The target is a DUF2493 domain-containing protein.

Target sequence: MSPRVLVCGGRKFNDRKLVYAALDKLYNSNYIGRMTIIEGGALGADRLAQDWANQAHIDVDLITCEAEWEKYGDSAGYRRNKDMADLKPDICLAFKGGRGTQNMIDICRERSIKVHTINWKYR

Starting minibinder sequence: MMTLEEFLDFFESLAAELLGEPIPEPTRERVEAAFQAGELSSREEAEKEVREVVEAEKLVDFDGLDNQ

The predicted pose of the binder on its target:
Amino acid sequence: MSPRVLVCGGRKFNDRKLVYAALDKLYNSNYIGRMTIIEGGALGADRLAQDWANQAHIDVDLITCEAEWEKYGDSAGYRRNKDMADLKPDICLAFKGGRGTQNMIDICRERSIKVHTINWKYR
Amino acid sequence: MMTLEEFLDFFESLAAELLGEPIPEPTRERVEAAFQAGELSSREEAEKEVREVVEAEKLVDFDGLDNQ
Repeated sequence: MSPRVLVCGGRKFNDRKLVYAALDKLYNSNYIGRMTIIEGGALGADRLAQDWANQAHIDVDLITCEAEWEKYGDSAGYRRNKDMADLKPDICLAFKGGRGTQNMIDICRERSIKVHTINWKYR
Repeated sequence: MMTLEEFLDFFESLAAELLGEPIPEPTRERVEAAFQAGELSSREEAEKEVREVVEAEKLVDFDGLDNQ
């Protein structure tokens, strides 16, 4: 199995050790095929996932789905989140974030994509 | 100053104590590389880094959806 892992979280989320711990654990447990990371190109959790994927000892595919702010304005983030879900991730790792992260979680749940909220509770 | 061997022994011992399972290999590789690059230059810094890394790993739980 070649798991597709969607990462989301706030633009101000800066806990590198937590993001890396979660991704290292998934990477270590992958026995079949090449892991794919899907992230939204934002700062914070997205950037930490990108940094993790670019480490020399990590061999994964990285798909960055950037929001088209100039084209769609305020709705660009939500559109990008739908585009990420359209890639059919197997799981979603959600780190602490705001309304954009909540939207990503909601979309994943609607599509029966398993969501793991890492070290935070949904409020 | 810790030797590499002392560092790795401390790392494995703490992981066994706090996690009850081996540290993931990519985690070990990243932390070992930082130690060898001199980024963890004192015993105090090395021990602090290991504790923070192991504690972060302990917070990750995919087997349960217990988000209490």

All structures and binding effects here are computed rather than measured, and may be mistaken.

## E49L

Binder Glu49, in helix 3, forms a salt bridge with target Lys17. The E49L variant's predicted affinity sinks far below that of the starting design, the current lead. No reliable bound structure emerges. Leucine cannot pair with lysine's charge, which suggests that the bridge matters.

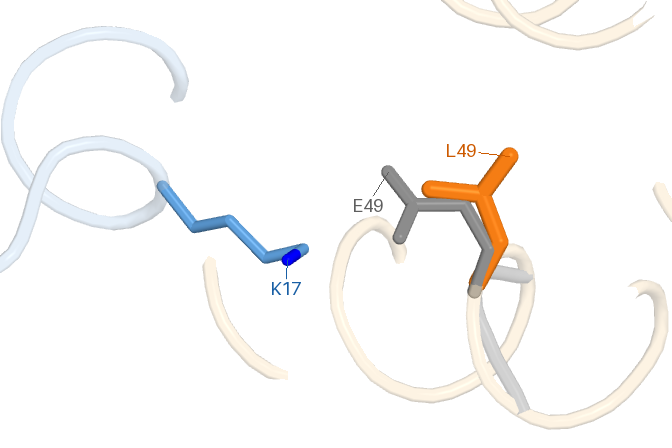
E49L overlaid on the earlier pose near target Lys17, with the old side chain gray, the new one orange and target residues blue. The close-ups each come from a single predicted structure, whose polar contacts are dashed; some don't hold up in repeat predictions, and the text doesn't count them.

## E29N

Binder Glu29, in helix 2, rests against target His57. Taken on its own, E29N appears to disfavor predicted binding. Asparagine still touches the histidine, so the loss may reflect its shorter reach or missing charge.

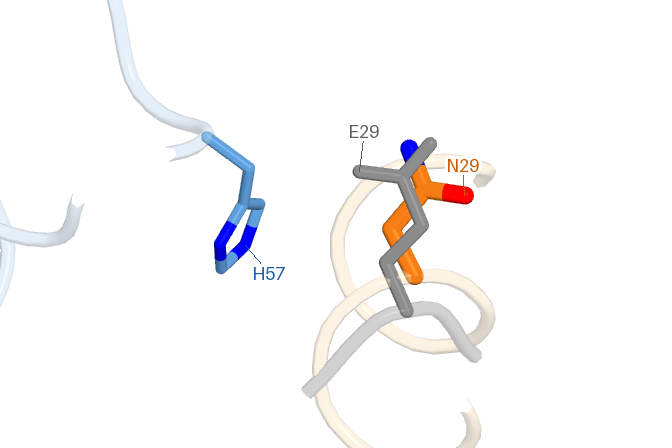
E29N beside target His57.

## E21P+R30F+V60T

Binder Glu21 pairs with target Lys25, while Arg30 pairs with target Asp24 and touches Tyr20. Binder loop residue Val60 lies against target Ala21, Ala22 and Lys25. E21P+R30F+V60T is predicted to impair binding severely. The complex cannot be modelled with confidence. Removing two salt-bridging groups and making a nonpolar contact polar could each contribute.

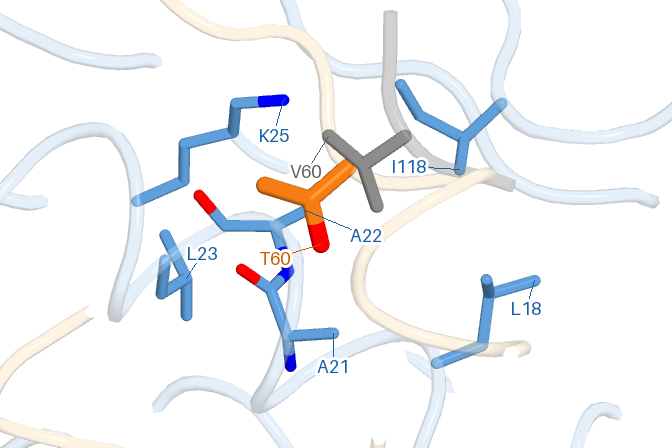
V60T overlaid on the earlier pose, near target Ala21, Ala22 and Lys25.

## E57L+L65E

Binder Glu57, in helix 3, leans on target Lys25, and Leu65, in the tail, grazes target Val115 and His116. What E57L+L65E does is boost predicted binding greatly, and both mutations enter the current lead.

Leu57 adds contact with target Ala21 and a backbone hydrogen bond to Lys25, whereas Glu65 only brushes target Thr117. Leucine plausibly suits the alanine methyl and lysine's hydrocarbon stem, although neither mutation is tested alone.

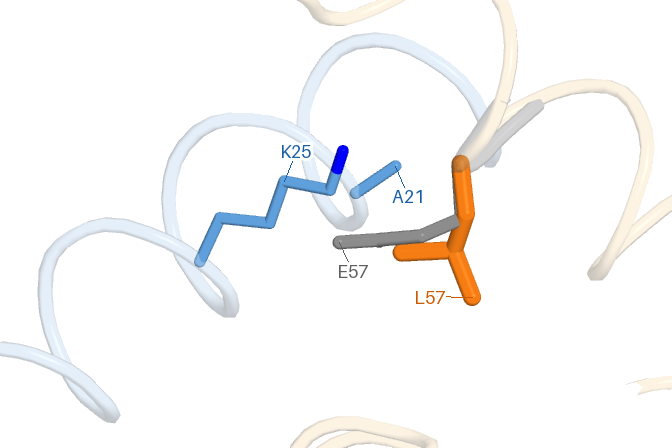
E57L beside target Ala21 and Lys25.

## L59K

Binder Leu59, at the end of helix 3, contacts target Leu18 and Asn119. The prediction for L59K is an improvement, and it joins the current lead. Lysine keeps both contacts. Its stem may stand in for leucine while its charged tip better tolerates water.

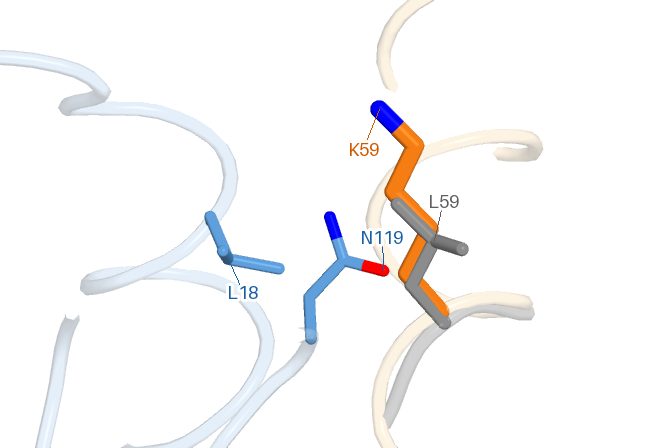
L59K beside target Leu18 and Asn119.

## E29H+R30S

In binder helix 2, Glu29 touches target His57, and Arg30 engages target Tyr20 and Asp24. The E29H+R30S variant's computed affinity falls far below the current lead's.

His29 retains its neighbor, but Ser30 merely skims target Gln55 and His57. Contacts also shift at binder Lys59 and Val60. The missing salt bridge to target Asp24 is a likely contributor.

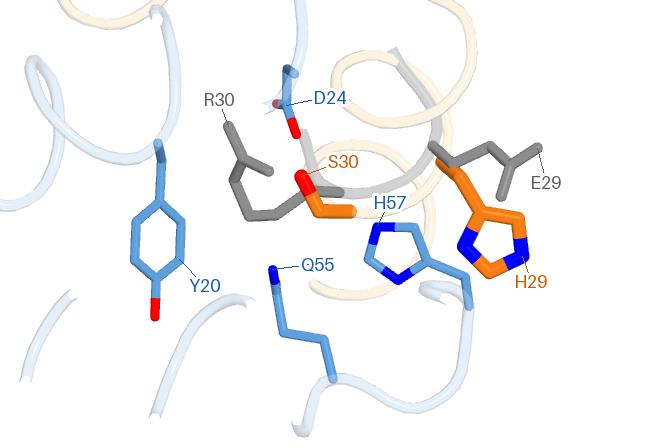
E29H+R30S with target Tyr20, Asp24, Gln55 and His57.

## L57W

Binder Leu57 sits against target Ala21 and Lys25. By itself, L57W appears to disfavor modelled binding strongly. Tryptophan touches only Lys25, and binder Glu21 and Pro24 lose their hold on that lysine. The large ring probably crowds a site that accommodates leucine.

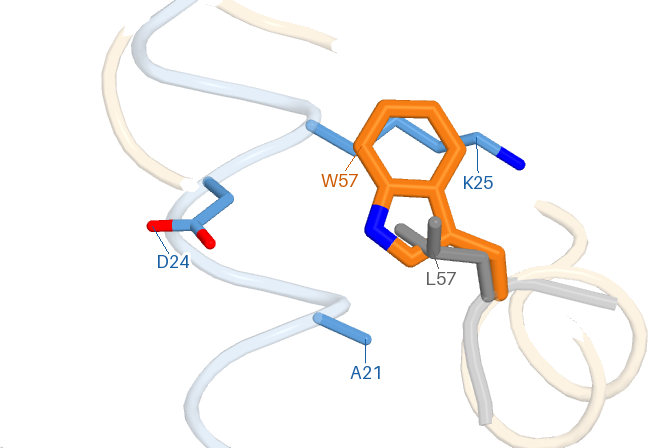
L57W with target Ala21, Asp24 and Lys25.

## E29F+E52Q

Binder Glu29 meets target His57, while Glu52, in helix 3, lies along target Lys17 and pairs with its charge. E29F+E52Q is expected to impair binding. Both new side chains keep their neighbors, but neutral Gln52 forms no salt bridge. Either lost charge could be responsible.

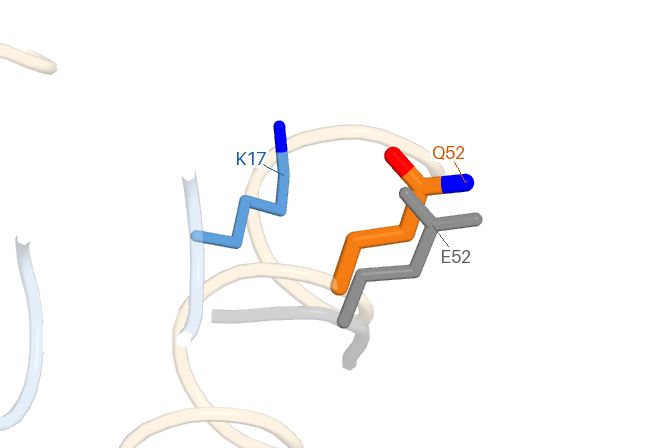
E52Q beside target Lys17.

## E17K+E29Q

Binder Glu17, in helix 1, has no lasting target contact, and Glu29 adjoins target His57. What E17K+E29Q does is reduce predicted binding.

The new lysine finds no partner, and Gln29 still meets the histidine. Elsewhere, binder Glu21 loses its salt bridge and backbone hydrogen bonds rearrange. A less negative binder may suit this lysine-bearing surface less well.

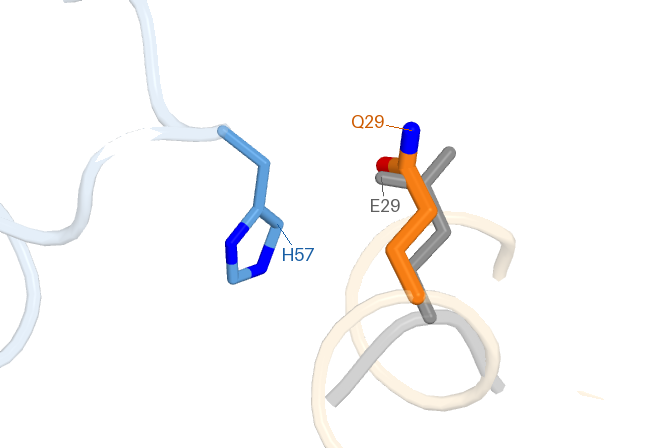
E29Q beside target His57.

## P26D+D66Y

Binder Pro26, early in helix 2, nestles against target Asp24, Tyr27 and Asn28. The tail's Asp66 grazes target Thr117 and Trp120. In sum, P26D+D66Y is a predicted setback.

Asp26 touches target Tyr27 and Ile58 but lies close to Asp24, where like charges probably repel. Tyr66 has no stable partner, and binder Glu29 loses contact with target His57.

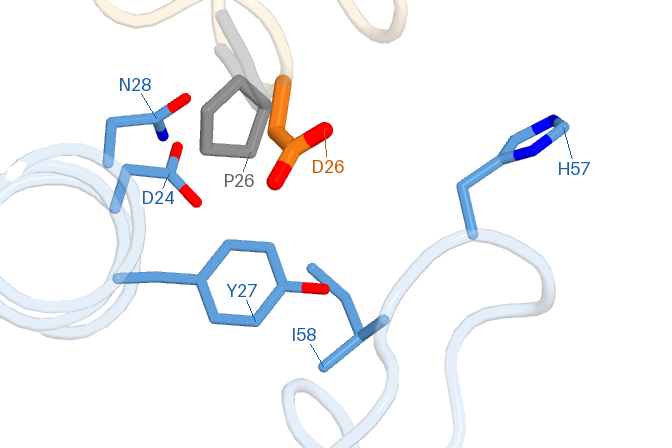
P26D with target Asp24, Tyr27, Asn28, His57 and Ile58.

## R30Q

Binder Arg30 lies against target Tyr20 and bridges to Asp24. The R30Q variant's predicted affinity drops far below the current lead's. Glutamine gives up both contacts and touches target His57 instead. This single mutation suggests that the site needs arginine's combination of reach and positive charge.

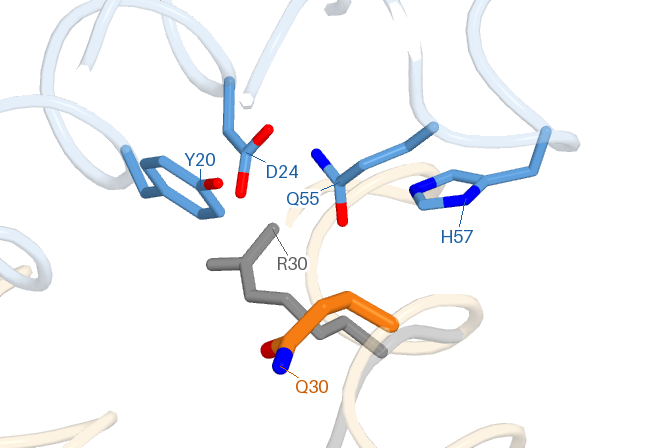
R30Q with target Tyr20, Asp24, Gln55 and His57.

## N67G

In the current lead, tail residue Asn67 hydrogen-bonds to target His116. Taken alone, N67G appears neutral for computed binding and is not retained. Glycine makes no persistent contact, so this peripheral bond is probably worth little.

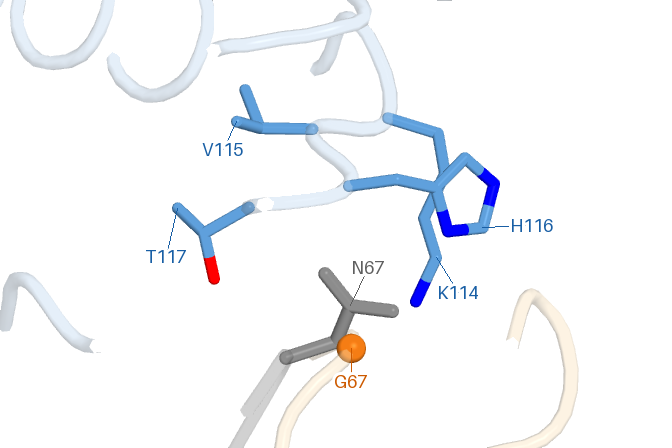
N67G near target Lys114, Val115, His116 and Thr117.

## E52I+L57K+D66A

Binder Glu52 pairs with target Lys17, Leu57 covers target Ala21 and Lys25, and Asp66 lies at the interface's fringe. E52I+L57K+D66A is predicted to impair binding greatly. No dependable bound arrangement is found. Plausible causes include removing a salt bridge and placing a positive charge beside target Lys25.

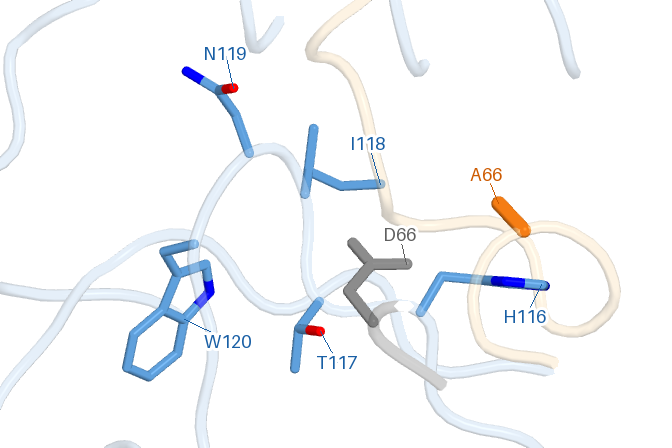
D66A overlaid on the earlier pose, near target His116 through Trp120.

## E52M

Binder Glu52 offers target Lys17 both surface contact and an opposite charge. What E52M does is sharply reduce modelled binding. Methionine keeps the contact without the salt bridge, and binder Ala56 and Lys59 lose their packing. New backbone bonds to target Asn119 apparently cannot compensate, suggesting that the charge is important.

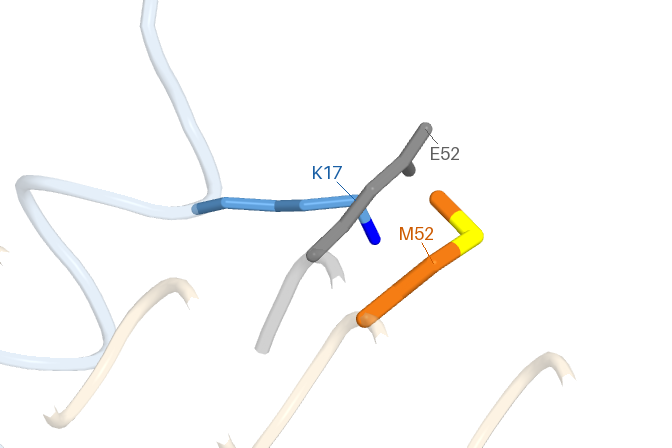
E52M beside target Lys17.

## A46Q+F62L+E65F

Binder Ala46, in helix 3, and Glu65 lack steady partners. The tail's Phe62 contacts target Ala22, Lys25, Leu26, Leu93, His116 and Ile118. The computed result for A46Q+F62L+E65F is an improvement, and all three mutations pass into the current lead.

Leu62 keeps only target Lys25, Leu26 and His116, while Phe65 reaches target Leu26 and Ile91. Gln46 stays unengaged. Sharing the hydrophobic patch between two side chains may help, though no mutation can be credited individually.

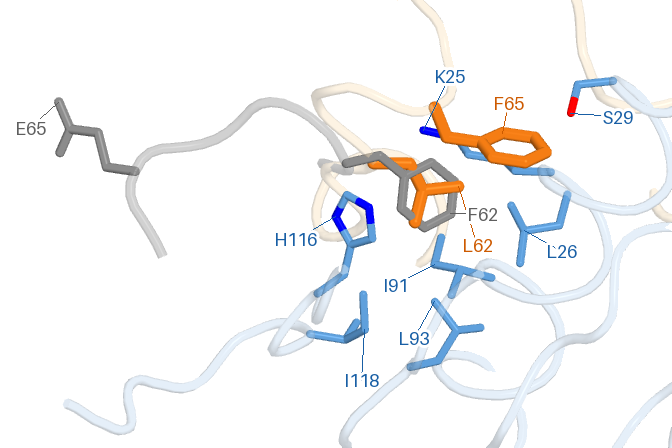
F62L+E65F with target Lys25, Leu26, Ile91, Leu93, His116 and Ile118.

## D63S

Binder Asp63, in the tail, only brushes target Lys114 and His116. The D63S variant's predicted affinity stays about level with the current lead, which is kept. Serine still grazes the histidine, consistent with a position that contributes little.

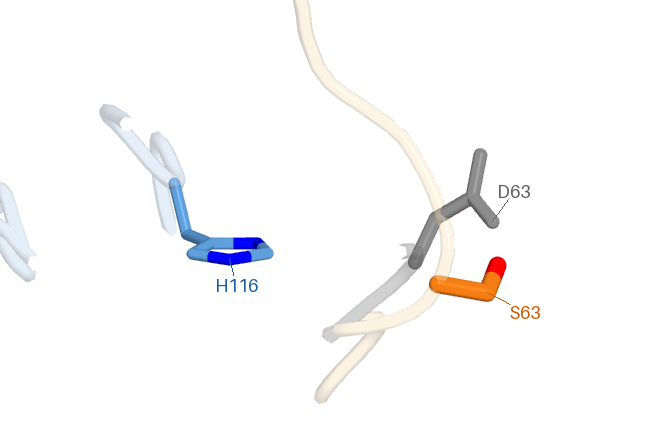
D63S near target His116.

## F35Y+D66I

Neither binder Phe35, in helix 2, nor Asp66 now touches the target consistently. As a pair, F35Y+D66I appears neutral for predicted binding and is not adopted. Tyr35 remains unengaged, while Ile66 gains a contact with target Lys25 that may be too exposed to matter.

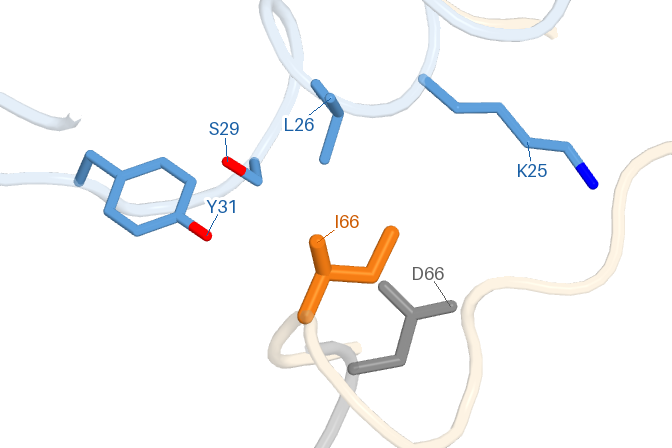
D66I with target Lys25, Leu26, Ser29 and Tyr31.

## V53T

Binder Val53, in helix 3, rests on target Lys17. V53T probably makes little difference to modelled binding, and the current lead stands. Threonine scarcely reaches the lysine, and binder Phe65 loses contact with target Leu26 and Ile91. The contacts do not explain why these losses are tolerated.

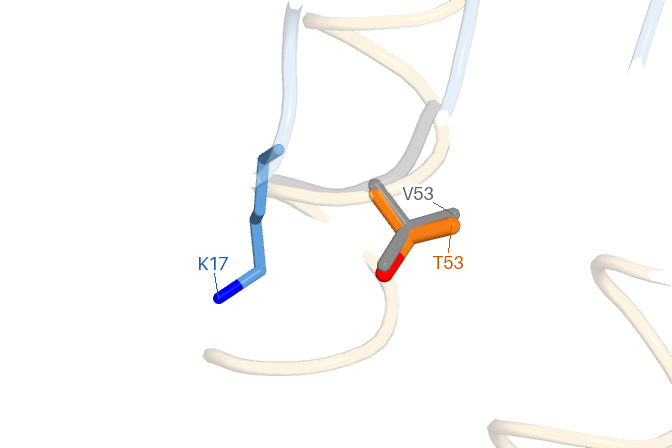
V53T beside target Lys17.

## P26A+K59L

Binder Pro26 fits against target Asp24, Tyr27 and Asn28, and Lys59 against target Leu18 and Asn119. What P26A+K59L does is reduce expected binding.

Ala26 exchanges packing against target Asn28 for a backbone hydrogen bond, Leu59 keeps both neighbors, and binder Phe65 moves from target Leu26 to His116. Reversing the favorable L59K probably contributes, and losing proline's rigidity may too.

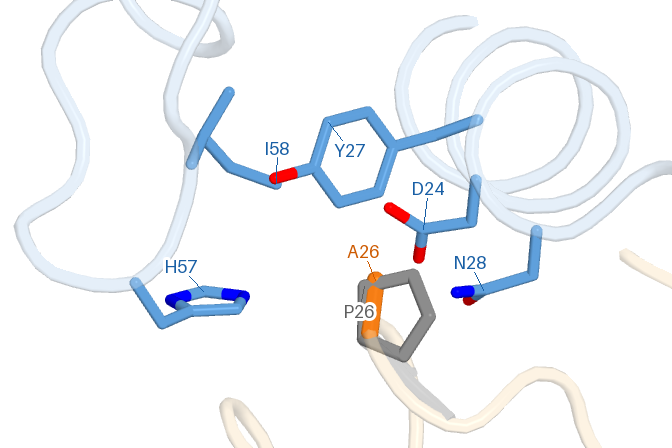
P26A with target Asp24, Tyr27, Asn28 and His57.

## What the predictions favor

The best design carries A46Q+E57L+L59K+F62L+L65F relative to the start. It has a confidently modelled interface and is predicted to bind far better than the starting design.

Final sequence: MMTLEEFLDFFESLAAELLGEPIPEPTRERVEAAFQAGELSSREEQEKEVREVVEALKKVDLDGFDNQ

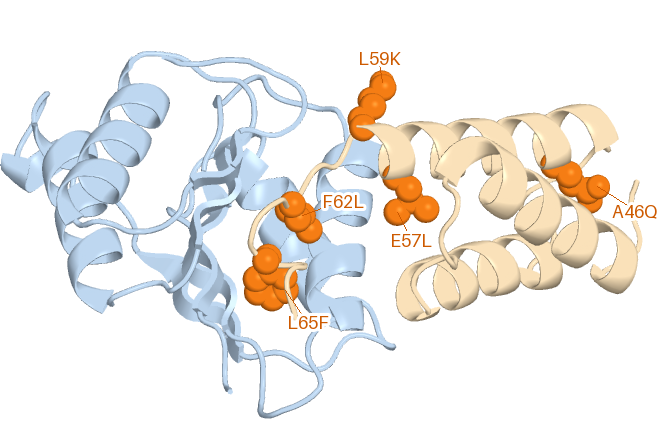
The final complex, with the target pale blue, the binder pale orange and side chains that differ from the start as orange spheres.

The predictions favor charged anchors around a nonpolar contact with the target helix. Binder Glu49 and Glu52 pair with target Lys17, and Arg30 pairs with target Asp24. A single uncharged replacement at any of these positions carries a large predicted cost. Binder Glu21 adds a bridge to target Lys25, though it is never tested alone.

The favored binder also places leucine at 57 and valine at 60 against target Ala21 and Lys25. It has lysine rather than leucine at 59, proline at 26 and glutamate at 29. In its tail, Leu62 and Phe65 cover the hydrophobic patch around target Leu26 and Ile91, while binder positions 35, 53, 63, 66 and 67 each tolerate a substitution.

The predictions argue against neutralizing the anchors, replacing binder Glu29 or putting a bulky ring at binder position 57. Less directly, they discourage an acid beside target Asp24 or a base beside target Lys25.